User: The target is a VapC family toxin of a type II toxin-antitoxin system from a Candidatus Pacearchaeota archaeon, possibly one domain of it.

Target sequence: MEDSVCLDTDILIDLLRNKQEVVKWINENQEKVTLATTIINVFELYCGIYNYEFPEKKIEAVEELLSTLIILDLSLDIVQNASKEYGKLRKEGQLIGNEDLLIGATAFSAGFVLKTNNKKHFERIKGLKLI

Starting minibinder sequence: MTPREIVVAIERNGREGFIFGQQIAAAPDAPGAEEAAEELREMTLETLAAIAIYAELFPEYRERLLRLERALRRRLQ

Backbone model:
């Protein structure tokens, strides 16, 4: 049973858009699991927001959602491990985006399962559990 | 309950309020919208009251709780 679930950026966006499948999943699971996201997901979310014409209201909703989640930080160990994984994936011709690599490494280091709609990229990170 | 469990429960209550608030905003003219807004306000005030107590009792969680407090106070504006 997953006790700790990290929400990827696409899941956070779905929740901000009130997508019913994600809302239902949160309502059904949030008493059973600890919910988090990573500081890299936070960065991606704000970057996406600044593409909107009226970012002030979007920023407030993002701040409110994020205030209800654990924010998993980067560390030197996480960055070093992610860099080793980067080199391995580059040699294998299996590169993923730098942000996805850092997200996966952060979630893995914290022992979190990653909830994402983008499993094909993250499954290249060995040891990371996905839902 | 442990301090961690209490803080996670407070954050969960805040998240329930966020989801409820999104639903209210999506249907502002629906029957019962004013009553739902009042309920959200009451939930928010109760969560703020819990933060006021536990931010002082759990120094290691204070910054997390204060981040939630700021968001909740903005919700009441």
């Amino acid at each position: 049973m997953e006790d700790s679930v990290c929400l990827d950026t696409d899941i956070l966006i779905d929740l901000l858009r009130n997508k019913q499948e994600v809302v239902k999943w949160i309502n059904e699971n949030q008493e059973k699991v600890t919910l988090a996201t990573t500081i890299i997901n936070v960065f991606e979310l704000y970057c996406g927001i600044y593409n909107y014409e009226f970012p002030e209201k979007k920023i407030e909703a993002v701040e409110e959602l994020l205030s209800t989640l654990i924010i998993l930080d980067l560390s030197l160990d996480i960055v070093q491990n992610a860099s080793k994984e980067y080199g391995k994936l580059r040699k294998e011709g299996q590169l993923i985006g730098n942000e996805d690599l850092l997200i996966g490494a952060t979630a893995f280091s914290a022992g979190f399962v990653l909830k994402t709609n983008n499993k094909k990229h993250f499954e290249r990170i060995k040891g990371l559990k996905l839902i | 309950m442990t301090p961690r469990e209490i803080v996670v429960a407070i954050e969960r209550n805040g998240r329930e309020g966020f989801i409820f608030g999104q639903q209210i905003a999506a249907a502002p003219d629906a029957p019962g919208a004013e009553e739902a807004a009042e309920e959200l306000r009451e939930m928010t005030l109760e969560t703020l009251a819990a933060i006021a107590i536990y931010a002082e009792l759990f120094p290691e969680y204070r910054e997390r709780l204060l981040r939630l407090e700021r968001a909740l106070r903005r919700r009441l504006q």

Where does the binder sit?

Advisor: Its helix 1 lies against a hydrophobic target patch that includes Leu15, Leu16, Ile26 and Leu65, and also meets Gln30, Glu31 and Thr68. Its helix 3 faces the target's Ser67, Ile70 and acidic Glu60, Glu63 and Glu64. Nothing here is measured: all structures and effects on binding are model predictions.

User: What do R4L and Q22T do together?

Advisor: The variant underperforms the starting design in silico by a wide margin. On binder helix 1, Arg4 hydrogen-bonds to target Thr34, and Gln22 to the backbone of target Leu16. Leucine's side chain cannot hydrogen-bond and threonine may be too short, but the variant has no reliable pose to check.

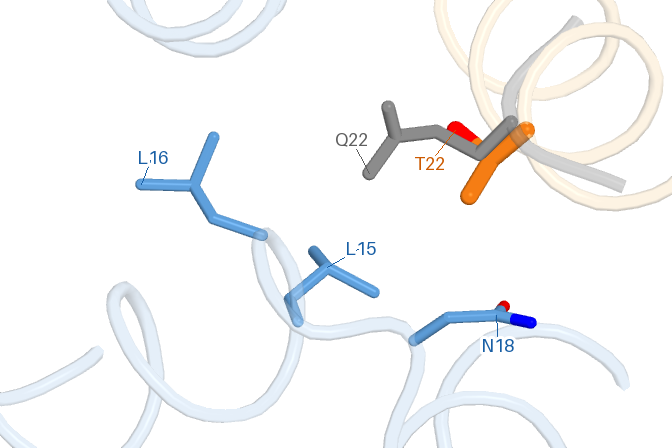
Q22T is shown near target Leu15, Leu16 and Asn18, with the old side chain gray, the new one orange and target residues blue. Only one of the repeated predictions is pictured each time, with dashes for its possible hydrogen bonds; the discussion ignores those that don't recur across predictions.

User: What about R15E?

Advisor: It greatly underperforms in silico. Arg15, on binder helix 1, hydrogen-bonds to target Gln30 and the Thr68 backbone while resting against Leu35 and Thr68. Glutamate is shorter, negative and a poor hydrogen-bond donor, which may explain why no convincing complex emerges.

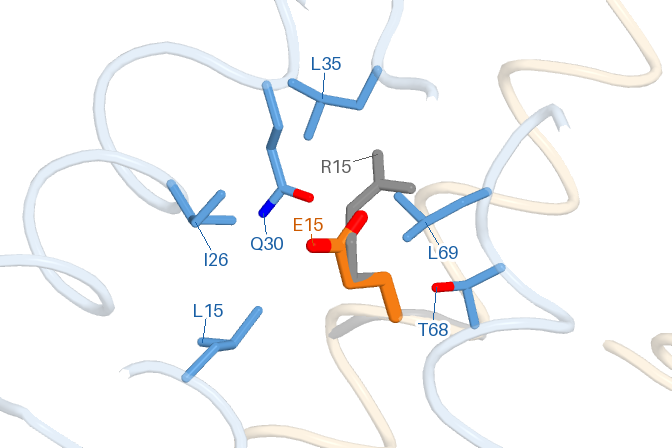
R15E is overlaid on the earlier pose near target Gln30, Leu35 and Thr68.

User: And R64E with L68I?

Advisor: In silico, this pair underperforms badly. On binder helix 3, Arg64 lies against target Ile70 and Leu68 against target Ser67. The variant's placement is uncertain, and neither the charge reversal nor the altered branching can be singled out.

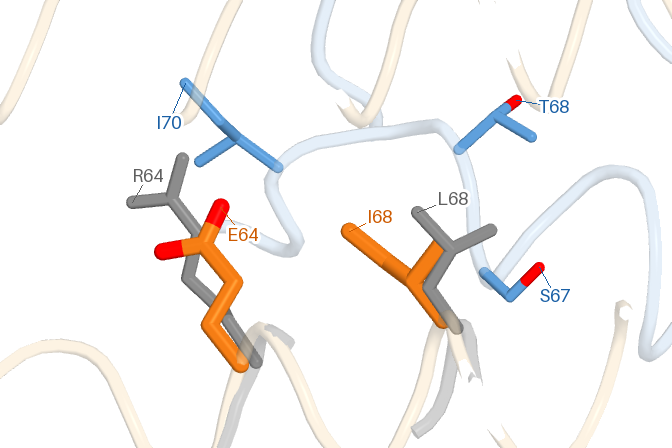
L68I and R64E are overlaid on the earlier pose near target Ser67, Thr68 and Ile70.

User: How does L68K fare?

Advisor: It heavily underperforms in silico, with no dependable pose. Although binder Leu68 touches the polar target Ser67, its compact nonpolar shape may fit there better than a flexible, charged chain.

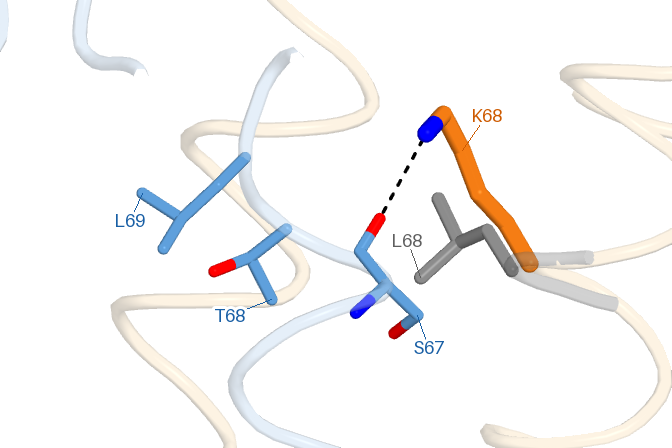
L68K appears beside target Ser67, Thr68 and Leu69.

User: What happens with F18L?

Advisor: The variant underperforms sharply in silico. Phe18, on binder helix 1, nestles among target Leu16, Ala61, Glu64 and Leu65. Leucine is also hydrophobic but yields no trustworthy pose, suggesting that the ring's size and shape matter.

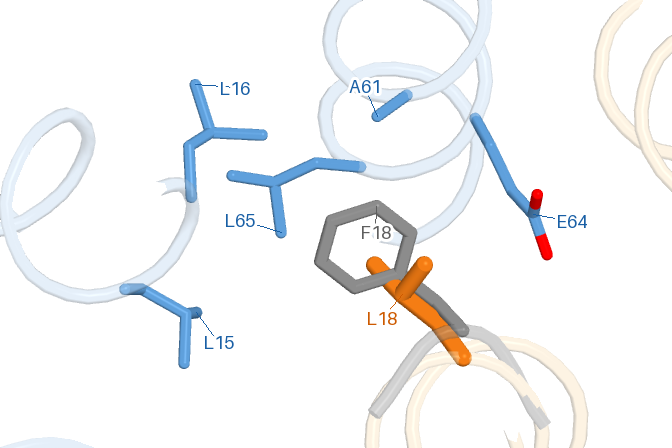
F18L is shown among target Leu16, Ala61, Glu64 and Leu65.

User: And R12I plus A71V?

Advisor: Together they greatly underperform in silico. Ile12 on binder helix 1 keeps arginine's packing against target Gln30 and Glu31, while Val71 on helix 3 keeps target Glu64 and adds Ser67. However, binder Gln22 and Arg67 lose hydrogen bonds to the backbones of target Leu16 and Leu66, and Arg67 leaves target Ser67. The binder may sit differently, through either mutation.

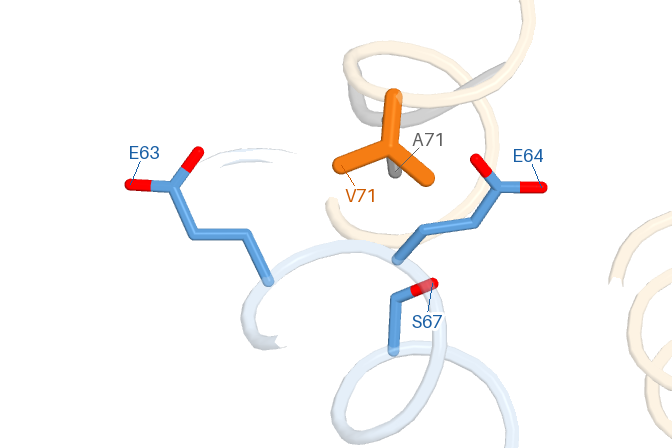
A71V appears near target Glu63, Glu64 and Ser67.

User: What about R67Q with L68E?

Advisor: This variant underperforms severely in silico and cannot be placed reliably. Arg67, on binder helix 3, hydrogen-bonds to the target backbone at Leu66 and Leu69 and, like binder Leu68, touches target Ser67. Shorter reach and added negative charge near an acidic helix could both contribute.

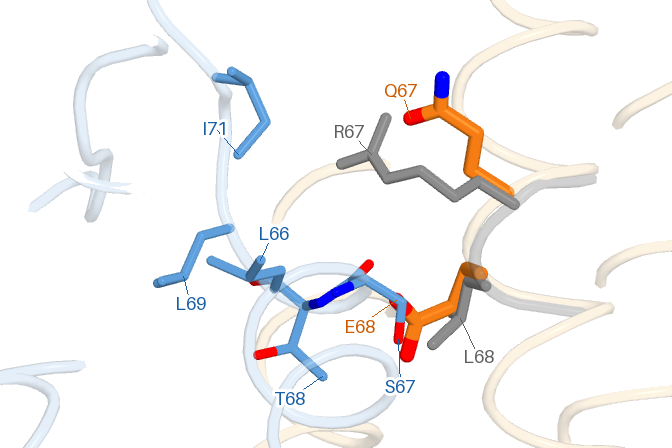
R67Q and L68E are overlaid on the earlier pose near target Leu66, Ser67 and Leu69.

User: What does L68F do?

Advisor: It too underperforms by far in silico, leaving the pose unresolved. Hydrophobicity alone seems insufficient beside target Ser67, where a ring may be too bulky to replace the binder's leucine.

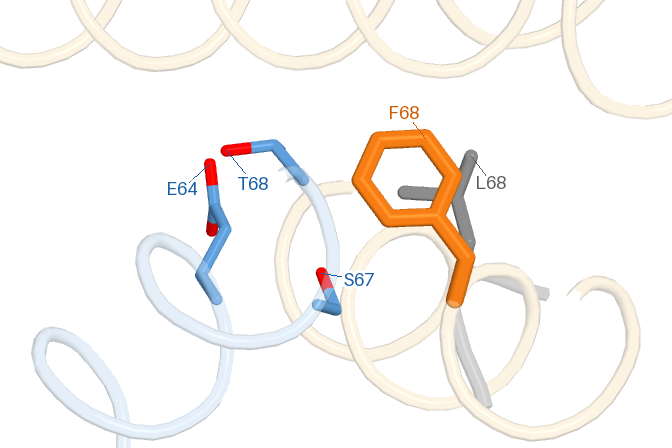
L68F is overlaid on the earlier pose near target Glu64, Ser67 and Thr68.

User: And G14M with R74E?

Advisor: The pair strongly underperforms in silico. Gly14 on binder helix 1 grazes target Thr68, while Arg74 on helix 3 touches target Glu60 and forms a salt bridge with Glu63. Methionine might crowd the interface and glutamate might be repelled, but no credible pose confirms either.

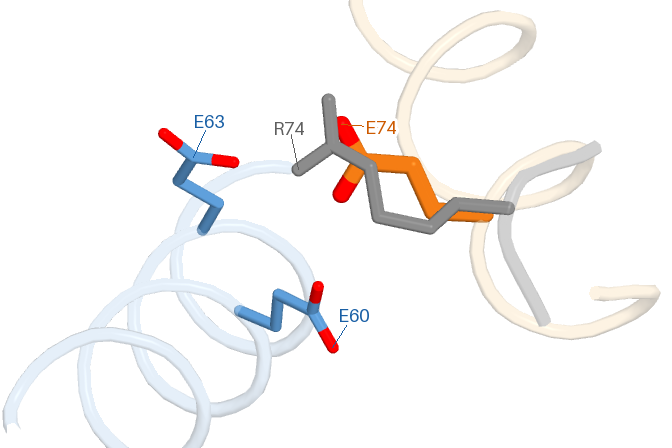
R74E is overlaid on the earlier pose near target Glu60 and Glu63.

User: How do N13K and E16K fare?

Advisor: They outperform the starting design in silico, and this variant becomes the running best. On binder helix 1, Glu16 sits near the like-charged target Glu31, whereas Lys16 forms a salt bridge with it and touches Gln30. Binder position 13 makes no lasting contact either way. Binder Arg12 also gains a bridge to Glu31, though the hydrogen bonds to the target's Leu16 and Leu66 backbones disappear. Better charge matching is a plausible reason, but neither mutation is tested alone.

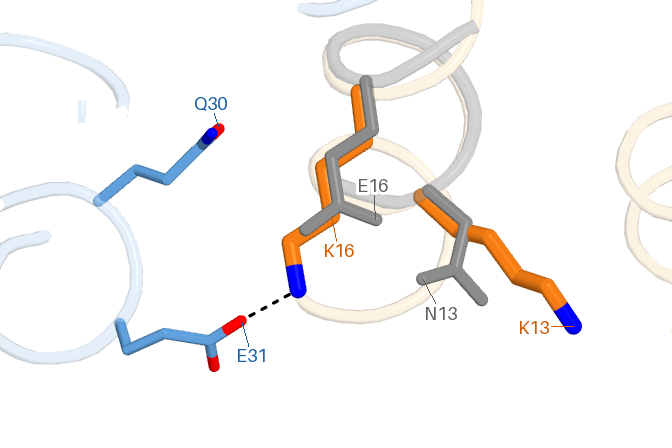
E16K and N13K are shown with target Gln30 and Glu31.

User: On that design, what about R67Q and R75M?

Advisor: The variant falls far behind, underperforming the running best in silico. Binder Arg67 now only brushes the target around Ser67, while Arg75, also on helix 3, pairs with target Glu64. Removing positive charges beside this acidic surface may be the cost, although the new pose is uncertain.

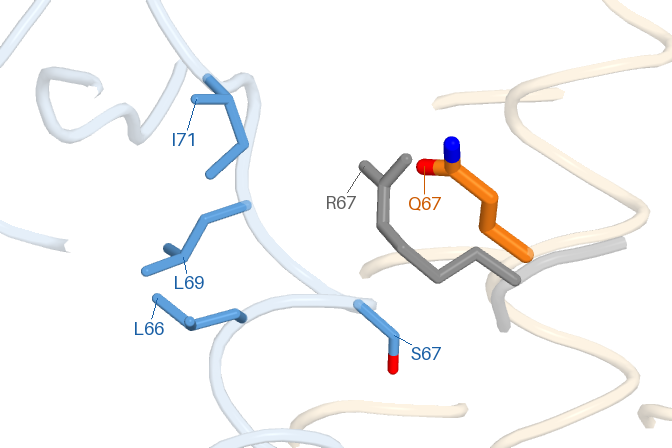
R67Q appears near target Leu66, Ser67, Leu69 and Ile71.

User: And R15Q?

Advisor: In silico, it underperforms by a large margin. Binder Gln15 retains the contacts with target Leu35 and Thr68 but loses the hydrogen bond to Gln30. Binder Glu11 and Arg12 also lose their packing, while new bonds form to the backbones of target Val33 and Leu16. Arginine may help seat this whole stretch of helix.

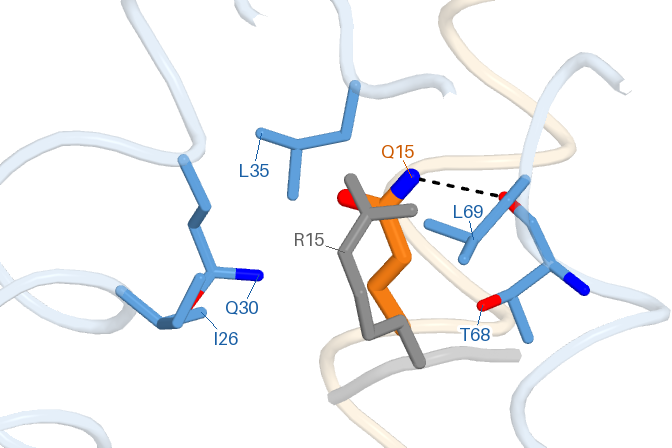
R15Q is shown near target Gln30, Leu35 and Thr68.

User: What does V8L do?

Advisor: It outperforms the running best in silico and is carried forward. Val8, on binder helix 1, scarcely reaches target Ile70, whereas leucine settles against both Ile70 and Thr34. The longer nonpolar side chain probably fills spare room.

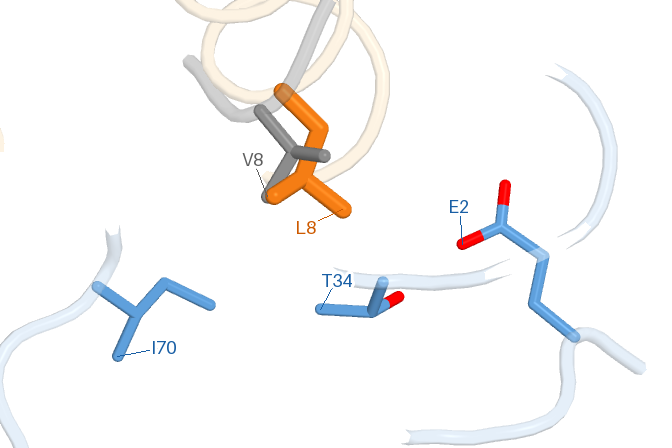
V8L appears near target Glu2, Thr34 and Ile70.

User: How about R15H with L68Y?

Advisor: This combination underperforms drastically in silico, with no clear pose. Histidine may not span binder Arg15's contacts from target Gln30 to Thr68, and tyrosine may crowd target Ser67. Their effects cannot be separated.

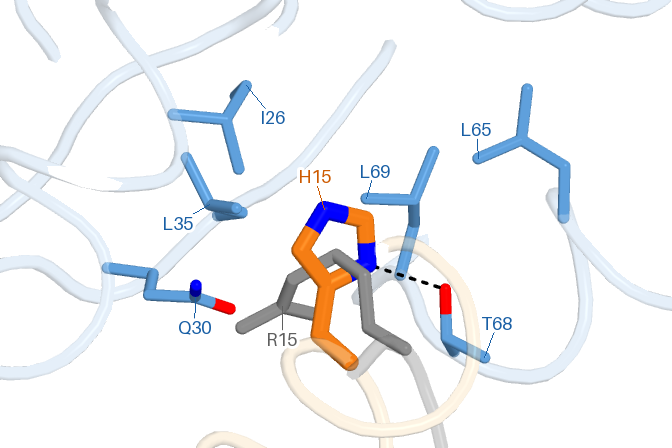
R15H is shown among target Gln30, Leu35 and Thr68.

User: And Q22M?

Advisor: It roughly ties the running best in silico and is not kept. Binder Gln22, now hydrogen-bonded to the backbone of target Leu15, gives way to a methionine lying against target Leu15, Leu16 and Asn18. The packing may offset the lost bond.

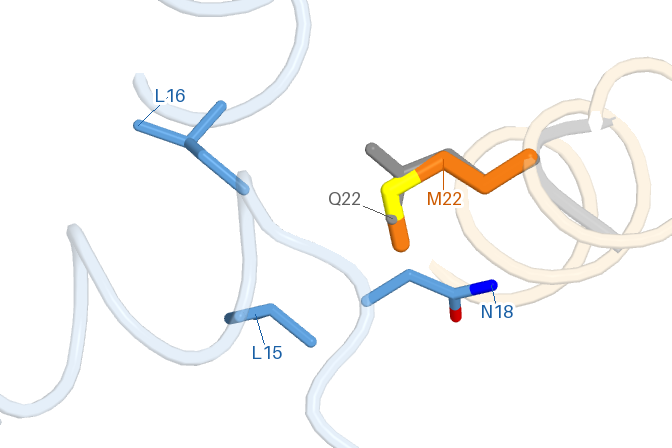
Q22M appears beside target Leu15, Leu16 and Asn18.

User: What happens with R4E?

Advisor: The variant performs about the same in silico, so the running best stands. Binder Arg4 by now only skims target Thr34, and glutamate makes no persistent contact, so there is apparently little to lose.

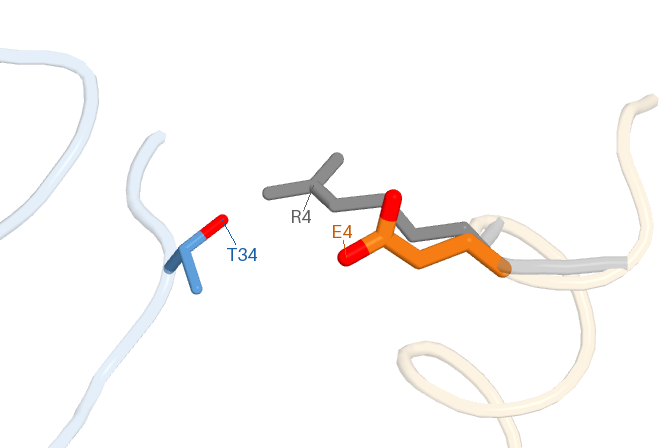
R4E is shown with target Thr34.

User: What about R4A plus I19V?

Advisor: The pair underperforms in silico. Binder Ala4 loses the faint contact with target Thr34. Ile19, on binder helix 1, rests against target Leu15 and Ile26, while valine only grazes Val23, Ile26 and Asn27. Binder Phe18 gains contact with target Leu16, and binder Gln22 shifts its backbone bond there. Looser packing is a possible cause, though neither mutation is isolated.

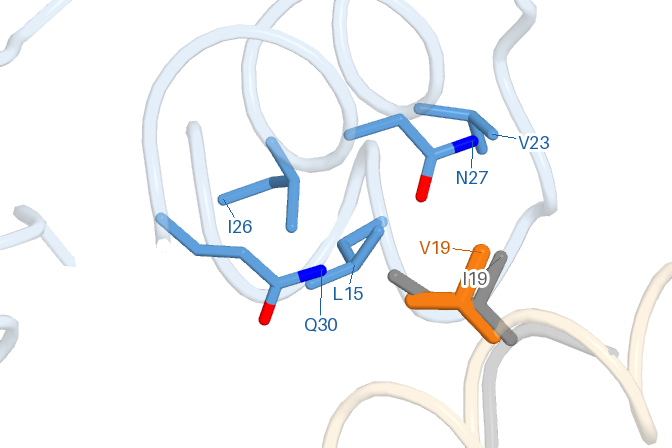
I19V appears among target Leu15, Val23, Ile26 and Asn27.

User: How does R15K fare?

Advisor: It greatly underperforms in silico and gives no reliable pose. Lysine preserves the charge, so the contacts with target Gln30, Leu35 and Thr68 probably depend on arginine's reach and its flat, hydrogen-bonding guanidinium group.

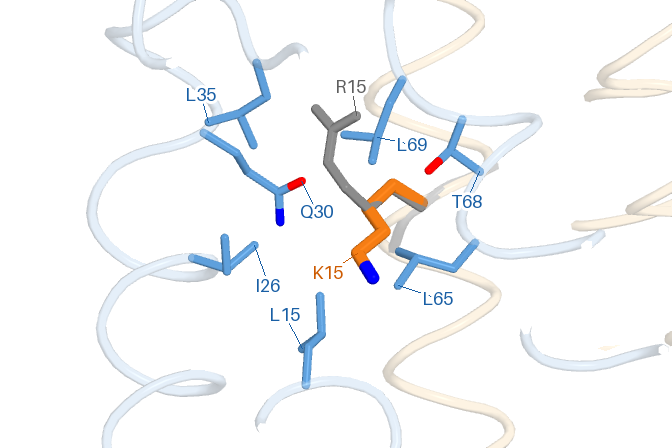
R15K is overlaid on the earlier pose near target Gln30, Leu35 and Thr68.

User: And E11Q?

Advisor: This mutation outperforms the running best in silico and is kept. On binder helix 1, Gln11 preserves glutamate's packing against target Thr68 and adds hydrogen bonds to the Ser67 and Leu69 backbones. An amide can donate to backbone carbonyls where a carboxylate cannot, which likely explains the gain.

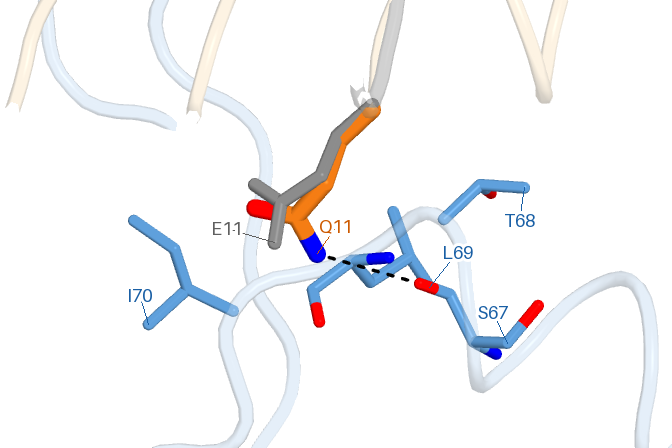
E11Q is shown near target Ser67, Thr68 and Leu69.

User: Which design is best overall, and what does this target want?

Advisor: The design carrying V8L, E11Q, N13K and E16K is best. It far outperforms the start in silico, with a confidently predicted interface.

Final sequence: MTPREIVLAIQRKGRKGFIFGQQIAAAPDAPGAEEAAEELREMTLETLAAIAIYAELFPEYRERLLRLERALRRRLQ

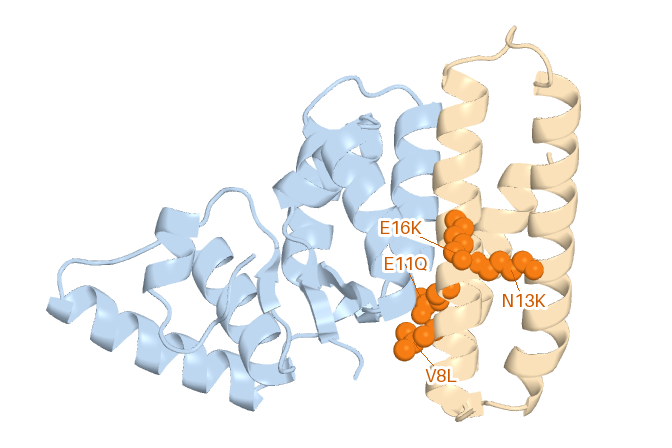
The final complex shows the target in pale blue and the binder in pale orange, with V8L, E11Q, N13K and E16K as orange spheres.

On binder helix 1, the predictions favor Arg15 spanning target Gln30 and Thr68, aromatic Phe18 against target Ala61 and Leu65, Leu8 reaching target Thr34 and Ile70, and the Gln11 amide bonding to the target backbone. Paired mutations lend weaker support to Ile19 against target Ile26 and to positive Arg12 and Lys16 beside target Glu31.

On binder helix 3, they favor Leu68 against target Ser67 and, more tentatively, Arg74 and Arg75 opposite target Glu63 and Glu64, with a small Ala71 nearby. Elsewhere, the binder tolerates glutamate at position 4 and methionine at 22.

The predictions argue against replacing binder Arg15, even with lysine, shrinking Phe18, or putting a charged or aromatic side chain at position 68. They also suggest keeping acidic side chains away from the target's glutamates.